Researcher: The target is a DUF3876 domain-containing protein from Bacteroidales, possibly just one domain of it, and the binder is a nanobody.

Target sequence: MFSKFNITDSCSTSTDFSMREITGRWVSREGAPAIRIYRNISRKKGGIRLSLTYNNPLEVCDCTVYNVFGLHYIELYERIEITYDREQEVLHLSAFGEYVRQED

Starting nanobody: AVQLQASGGGFVQPGGSLRLSCAASGFTVSSNPMGWFRQAPGKEREFVSAIDSDEGETYYADSVKGRFTISRDNSKNTVYLQMNSLRAEDTATYYCAAQIFDDYYDKYRYYWGQGTQVTVSS

Predicted complex (target, then binder):
């Protein structure tokens, strides 16, 4: 579901959540692999990356976070959509469920 | 400078077709998500369609699925919206948009064309 854009500004500001809002470590409420979202400044396109950490055996999968007019997703076996509830600080990944921020 | 020029709007009967064009300059359309939005009088601007960079995955609002097709011609740096089976509720100003990542501010910026009017009326 695409977010409404604010069109009042000639150089539109993004209606997306900022990089700082979602970067960090996140743990699943439902036993899905833990994730880390981080900035990769080596490429203009896809400046945000996501890694999933599986256990038994330990394996890390790393992928690009895509953004198409506010629709955020990764490609891992299938398209997994990412949404963020700013008020509750909950990240939702369509195939993996809800994630809460892991404290330092 | 980033510029977007939308064209191809007009008057058409219900059931008719129109093809909108969005010529881009100052950036490469194949390297950035491109989209179409519309705004009818008294309503908020709403999403119509988008095409992602590179492989060109396409996206559509439910109200236009099966009737509208977004495409691009990378050699002409141009994006198209083919609108078929037009209805009165499709009447709106249609805007082309580009989503470009700003490395300096670490965020996406959105650029808009002037818009082209589409009127569907008997």
């Amino acid at each position: 579901m695409f977010s409404k854009f604010n069109i009042t500004d000639s150089c539109s500001t993004s209606t997306d959540f900022s990089m700082r809002e979602i970067t960090g470590r996140w743990v699943s409420r439902e036993g899905a692999p833990a994730i880390r979202i981080y900035r990769n400044i080596s490429r203009k396109k896809g400046g945000i990356r996501l890694s999933l950490t599986y256990n038994n055996p330990l394996e890390v999968c790393d992928c690009t976070v895509y953004n198409v007019f506010g629709l955020h997703y990764i490609e891992l076996y299938e398209r997994i959509e990412i949404t963020y509830d700013r008020e509750q600080e909950v990240l939702h990944l369509s195939a993996f469920g809800e994630y809460v921020r892991q404290e330092d | 400078a980033v510029q977007l020029q939308a064209s191809g709007g007009g008057f058409v009967q219900p059931g008719g077709s129109l093809r909108l064009s969005c010529a881009a300059s100052g950036f490469t359309v194949s390297s950035n998500p491109m989209g179409w939005f519309r705004q009818a009088p008294g309503k908020e601007r709403e999403f119509v369609s988008a095409i992602d960079s590179d492989e060109g995955e396409t996206y559509y609002a439910d109200s236009v699925k099966g009737r509208f097709t977004i495409s691009r011609d990378n050699s002409k740096n141009t994006v198209y919206l083919q609108m078929n089976s037009l209805r009165a509720e499709d009447t709106a100003t249609y805007y082309c948009a580009a989503q470009i990542f700003d490395d300096y501010y670490d965020k996406y910026r959105y650029y808009w064309g002037q818009g082209t009017q589409v009127t569907v009326s008997s």

How does the starting design sit?

Modeller: The structures and binding outcomes here all come from computation, not measurement. Numbering is sequential along each chain, with no antibody scheme.

The target's Asn67, Val68 and Phe69 lie among the binder's three CDR loops. The binder's framework residues Phe37, Arg45, Phe47 and Trp112 cover the target's Phe2, Phe5 and Ile7, and several acidic binder residues pair with target lysines and arginines.

Researcher: Each step is compared with the current lead, initially this design. What does Q99T in CDR3 do?

Modeller: Computed binding goes down, so the replacement is dropped. The binder's Gln99 hydrogen-bonds to the backbone of target Asn67 and Phe69 and rests against Val68. Threonine is probably too short to do the same, though the variant cannot be placed reliably enough to tell.

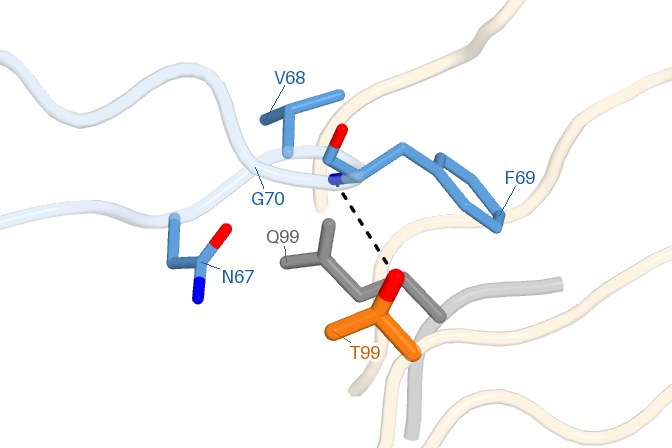
Q99T near target Asn67, Val68 and Phe69, with the old side chain gray, the new one orange and target residues blue. Each close-up shows one of several predicted models, with close polar atoms joined by dashes; the text goes by what most predictions agree on, which may be fewer bonds.

Researcher: And R109I with Y110F, both in CDR3?

Modeller: Predicted binding is about the same, and neither is kept. The binder's Ile109 reaches target Cys11, where arginine had no stable partner. Its Phe110 retains target Phe5 and Phe69 and adds Ser12 to Ser14, yet the extra contacts bring no evident benefit.

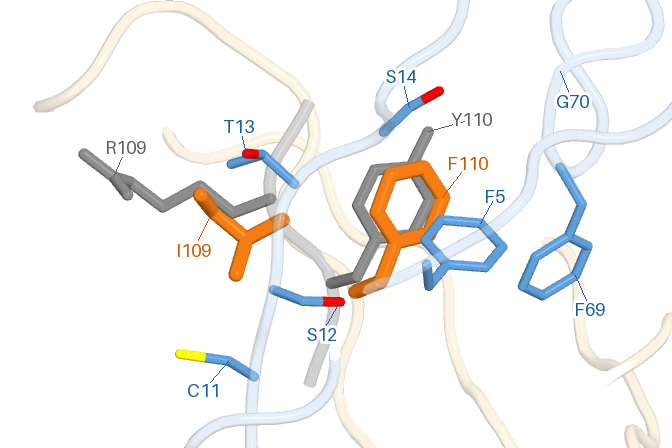
R109I and Y110F beside target Phe5, Cys11, Ser12 and Phe69.

Researcher: What about reversing a charge in CDR2 with E57R?

Modeller: It outperforms the start in silico and becomes the current lead. The binder's Glu57 formed a salt bridge with target Arg79, whereas Arg57 pairs with target Glu75. The target offers both charges here, and the longer arginine may reach its partner more comfortably. The binder's Phe101 and Tyr111 also gain packing.

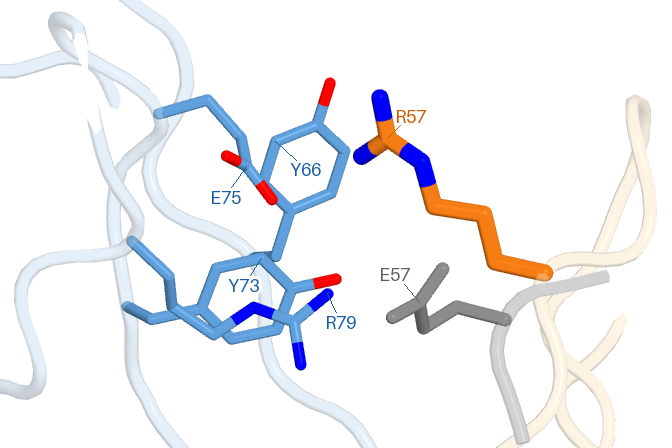
E57R with target Tyr66, Tyr73, Glu75 and Arg79.

Researcher: How does Q99V fare on that background?

Modeller: Computed binding goes down sharply, so glutamine stays. The binder's Val99 still touches target Phe69, but loses Asn67 and the hydrogen bonds to the target's backbone. A short hydrocarbon side chain probably leaves those polar backbone groups unsatisfied.

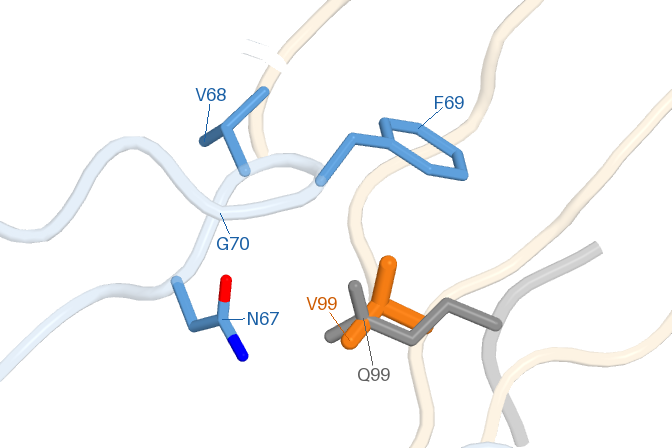
Q99V against target Asn67, Val68 and Phe69.

Researcher: What happens with S31T in CDR1?

Modeller: It performs much like the current lead in silico and is set aside. The binder's Ser31 only grazes target Lys45, and threonine makes no lasting contact, so little seems at stake.

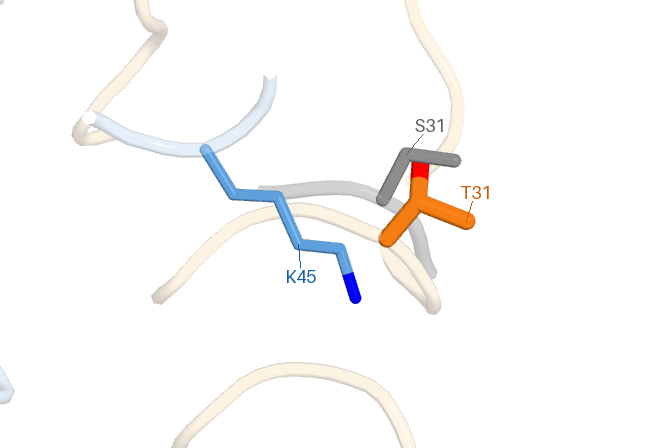
S31T near target Lys45.

Researcher: And D54E in CDR2?

Modeller: Computed binding holds level, and aspartate remains. The binder's Asp54 has a salt bridge with target Lys45 that the longer glutamate does not maintain, suggesting that this pairing contributes little.

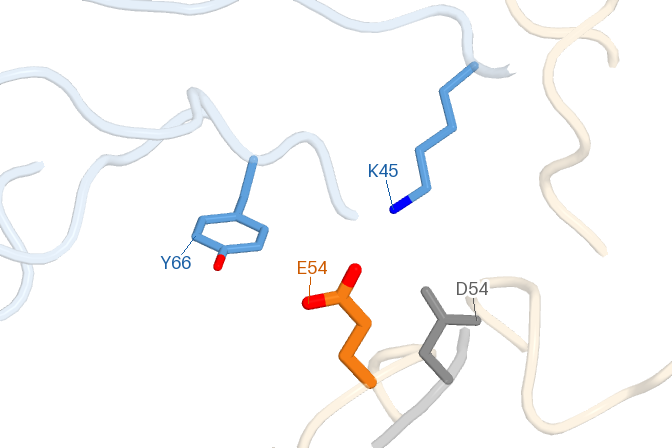
D54E beside target Lys45 and Tyr66.

Researcher: What does P33W do in CDR1?

Modeller: It is predicted to impair binding severely and is discarded. The binder's Pro33 lies against target Phe69. Tryptophan touches Val68 as well, but the nanobody shifts, and its Asp52 and Tyr59 both lose that same target valine. The large ring appears to make room at its neighbours' expense.

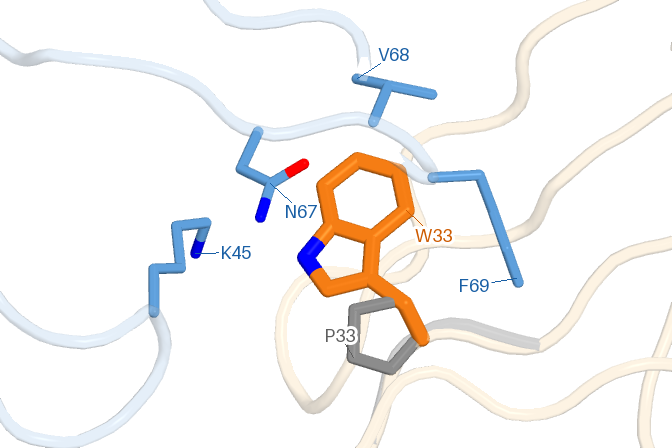
P33W near target Asn67, Val68 and Phe69, with the old binder laid onto the new pose.

Researcher: How about Y59I in CDR2?

Modeller: There is no real change in computed binding, so tyrosine stays. The binder's Ile59 gives up the hydrogen bond and packing with target Tyr73, but retains Phe2, Val68 and Leu71 and adds Arg79. Covering that hydrophobic patch may matter more than the hydrogen bond.

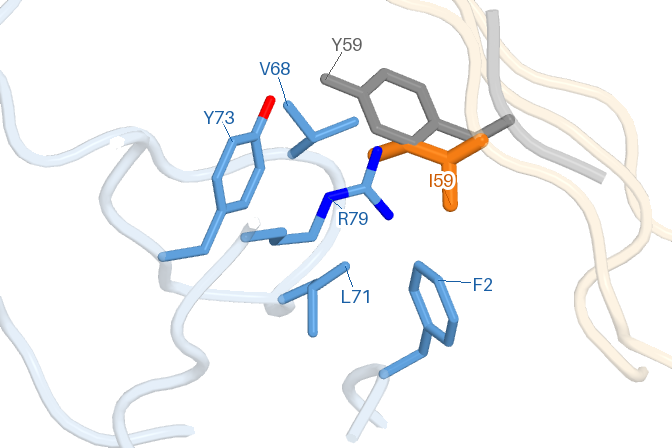
Y59I among target Phe2, Val68, Leu71, Tyr73 and Arg79.

Researcher: And Y110M in CDR3?

Modeller: This one underperforms in silico and is not kept. In the current lead, the binder's Tyr110 lies against target Phe5, Phe69 and Ser12 to Ser14, with a backbone-to-backbone hydrogen bond to Ser12. Methionine retains only Phe69, and the binder's Arg109 and Tyr111 lose target Cys11. Since phenylalanine made the same contacts as this tyrosine, an aromatic ring probably helps hold the target loop in place.

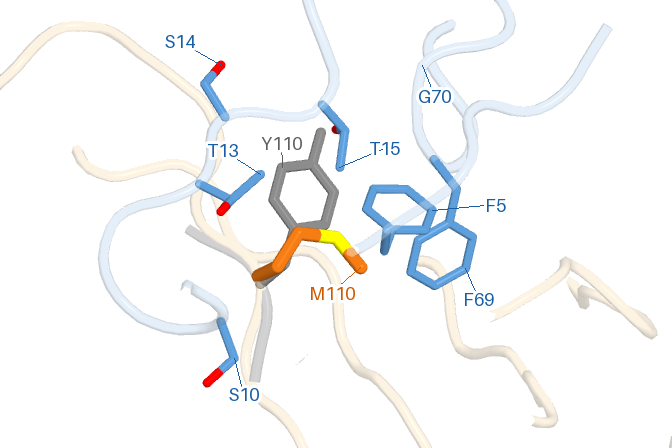
Y110M with target Phe5, Thr13, Ser14 and Phe69.

Researcher: What about Y105I, also in CDR3?

Modeller: Predicted binding hardly moves, and the current lead stands. The binder's Tyr105 merely brushes target Arg20 and isoleucine finds no regular partner, so the ring seems dispensable here.

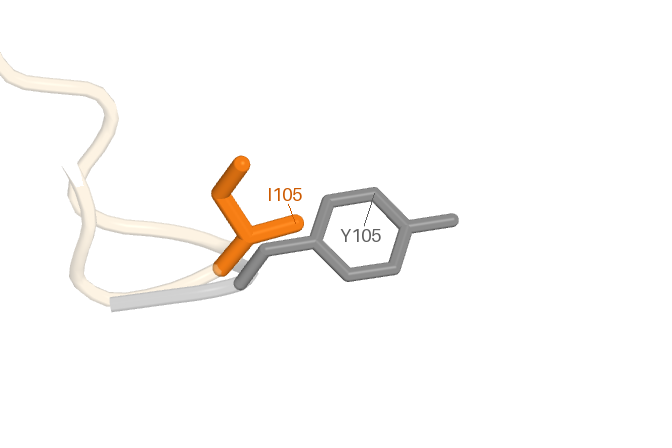
Y105I, with no target residue close enough to be drawn.

Researcher: How does Y59L in CDR2 compare?

Modeller: It roughly ties with the current lead in silico and is not adopted. Like isoleucine, the binder's Leu59 covers target Phe2, Val68 and Leu71 while trading Tyr73 for Arg79. The patch apparently accepts several hydrophobic shapes.

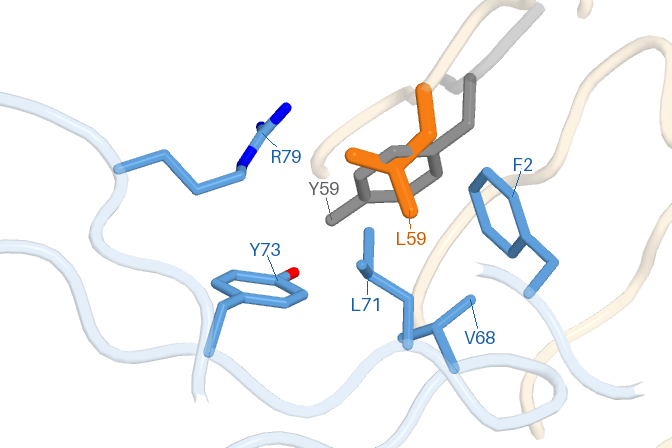
Y59L among target Phe2, Val68, Leu71, Tyr73 and Arg79.

Researcher: What comes of pairing D103G with Y111F in CDR3?

Modeller: Together they are predicted to impair binding, and both are dropped. Binder position 103 loses a faint contact with target Lys44, position 111 leaves target Cys11, and the binder's Asp106 stops packing against target Arg20. Glycine may loosen the loop, or the tyrosine hydroxyl may matter; this step cannot separate them.

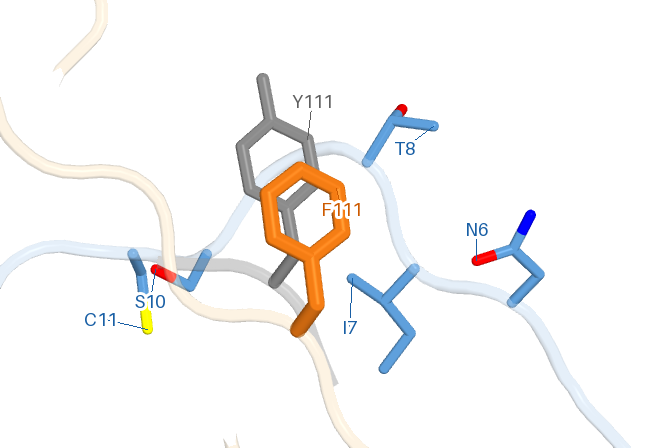
Y111F near target Ile7, Ser10 and Cys11.

Researcher: And Q99W with Y108L, in the same loop?

Modeller: The pair underperforms badly in silico and is rejected. The binder's Gln99 and Tyr108 both met target Asn67, but the variant has no dependable placement from which to read new contacts. Losing glutamine is a plausible cause, given the threonine and valine results, though Y108L may contribute.

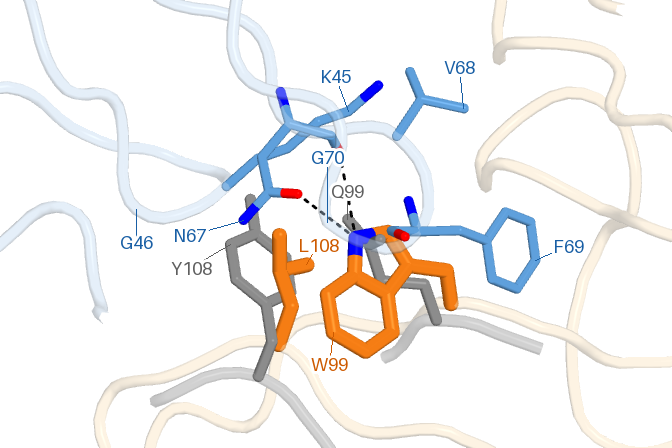
Q99W and Y108L with target Lys45, Asn67, Val68 and Phe69.

Researcher: What about P33N in CDR1 with K107D in CDR3?

Modeller: Computed binding goes up, and both join E57R in the current lead. The binder's Asn33 exchanges proline's packing against target Phe69 for a hydrogen bond to the backbone of target Asn67, a residue to which the binder's Gln99 also gains a bond. Binder position 107 moves from skimming target Thr13 to skimming Ser18, Met19 and Arg20, while the binder's Asp106 loses its salt bridge to that arginine. The new amide could help, as could a negative charge near Arg20, but neither is isolated.

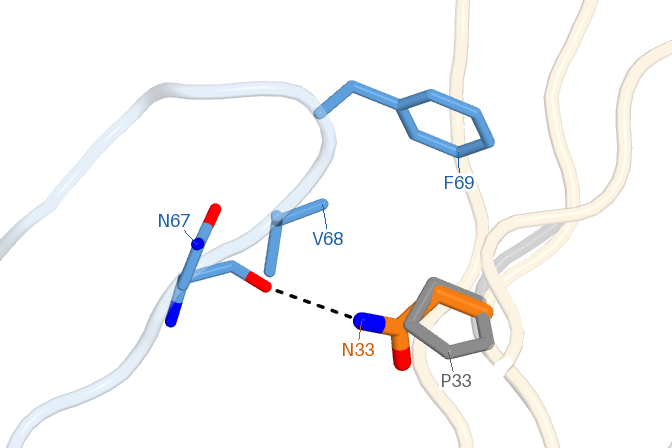
P33N beside target Asn67, Val68 and Phe69.

Researcher: What does S53W do in CDR2?

Modeller: It is predicted to improve binding and is carried forward. The binder's Ser53 scarcely reached target Lys45, whereas tryptophan spreads across Lys45, Gly46, Thr64 and Tyr66, probably burying surface that serine left open. The binder's Asp54 now packs against and hydrogen-bonds to target Tyr66, and its Asp103 gains a salt bridge with target Arg39.

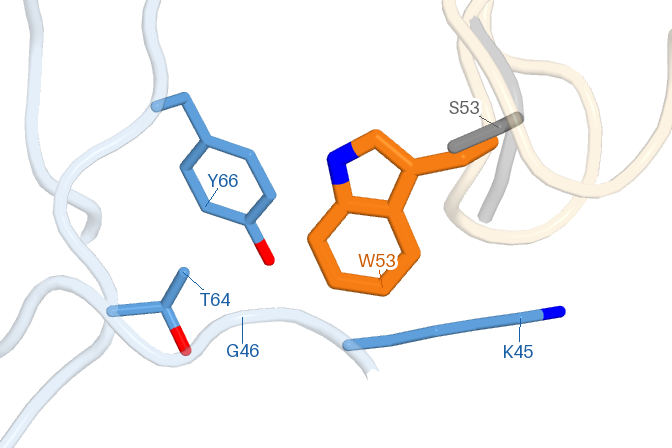
S53W with target Lys45, Gly46, Thr64 and Tyr66.

Researcher: And D54E, now with that tryptophan next door?

Modeller: This time computed binding goes down, so aspartate is retained. The binder's Glu54 keeps both interactions with target Tyr66, but its Trp53 loses that ring, and a regained salt bridge from its Arg57 to target Glu75 does not compensate. The extra length, harmless earlier, may now disturb the tryptophan's fit.

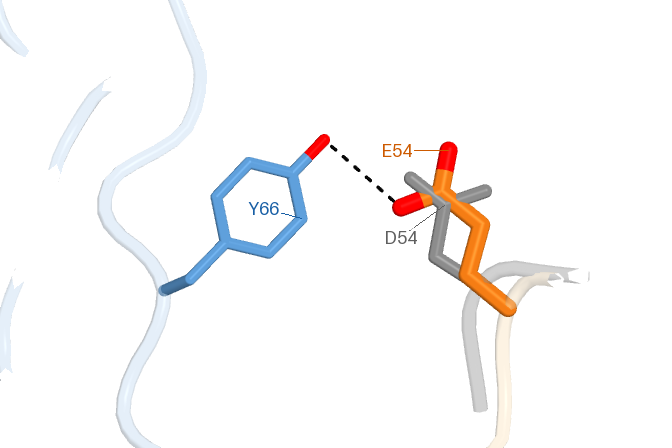
D54E beside target Tyr66.

Researcher: How does D103Y in CDR3 fare?

Modeller: Binding is predicted to stay about level, leaving the current lead in place. The binder's Tyr103 replaces the salt bridge to target Arg39 with packing, and hydrogen-bonds to the backbone of target Arg43 and Lys44. The exchange seems roughly even.

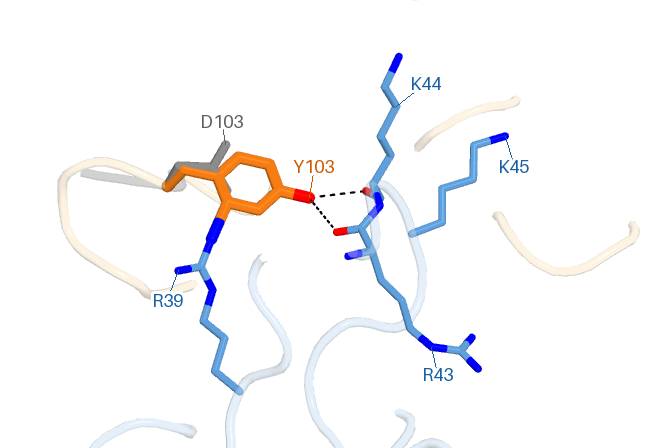
D103Y near target Arg39, Arg43 and Lys44.

Researcher: And N33Y in CDR1?

Modeller: It underperforms by a wide margin in silico, and asparagine stays. The binder's Tyr33 touches target Val68 but forfeits the hydrogen bond to the Asn67 backbone, while the binder's Trp53 and Asp54 both lose target Tyr66. As with tryptophan here, bulk appears to unsettle CDR2.

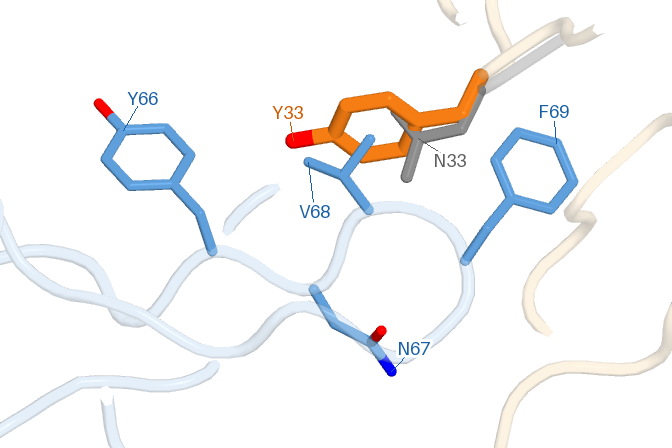
N33Y with target Tyr66, Asn67, Val68 and Phe69.

Researcher: Which variant ranks highest overall?

Modeller: The one carrying P33N, S53W, E57R and K107D. It far outperforms the start in silico, and its interface is predicted with confidence.

Its sequence: AVQLQASGGGFVQPGGSLRLSCAASGFTVSSNNMGWFRQAPGKEREFVSAIDWDEGRTYYADSVKGRFTISRDNSKNTVYLQMNSLRAEDTATYYCAAQIFDDYYDDYRYYWGQGTQVTVSS

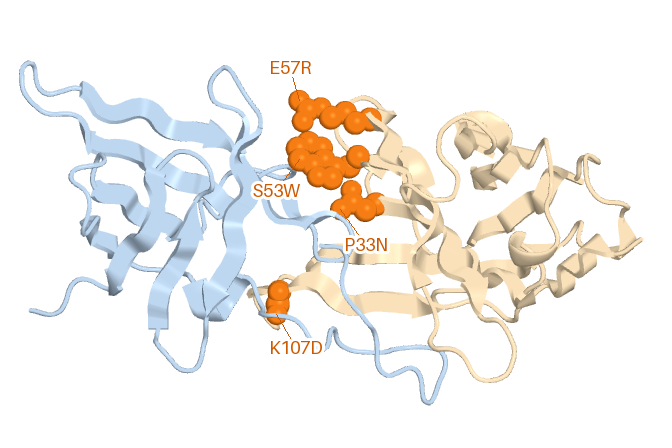
The whole final complex, with the target pale blue, the binder pale orange and side chains that differ from the start as orange spheres.

Researcher: So what does this target want from a binder?

Modeller: At the centre, the predictions favor amides that hydrogen-bond to the target's backbone around Asn67 to Phe69. The evidence is strongest for the binder's Gln99, since its Asn33 arrives together with Asp107.

Around that centre they favor aromatic packing: binder Trp53 against target Tyr66, with a short Asp54 alongside, and a ring at binder position 110 against target Phe5, Phe69 and the Ser12 loop. Binder position 59 accepts tyrosine, isoleucine or leucine. The framework's Phe37, Phe47 and Trp112 cover the target's hydrophobic N-terminal residues, though no step varies them.

Arginine is favored over glutamate at binder position 57. In the final model it hydrogen-bonds to target Tyr66 and Tyr73, so its value may not rest on a salt bridge. The binder's Asp103, Asp106 and Asp107 complement target Arg39 and Arg20, although tyrosine serves about as well at 103.

The predictions argue against large rings at binder position 33, giving up Gln99, methionine at 110, glutamate at 54 beside Trp53, and combining D103G with Y111F.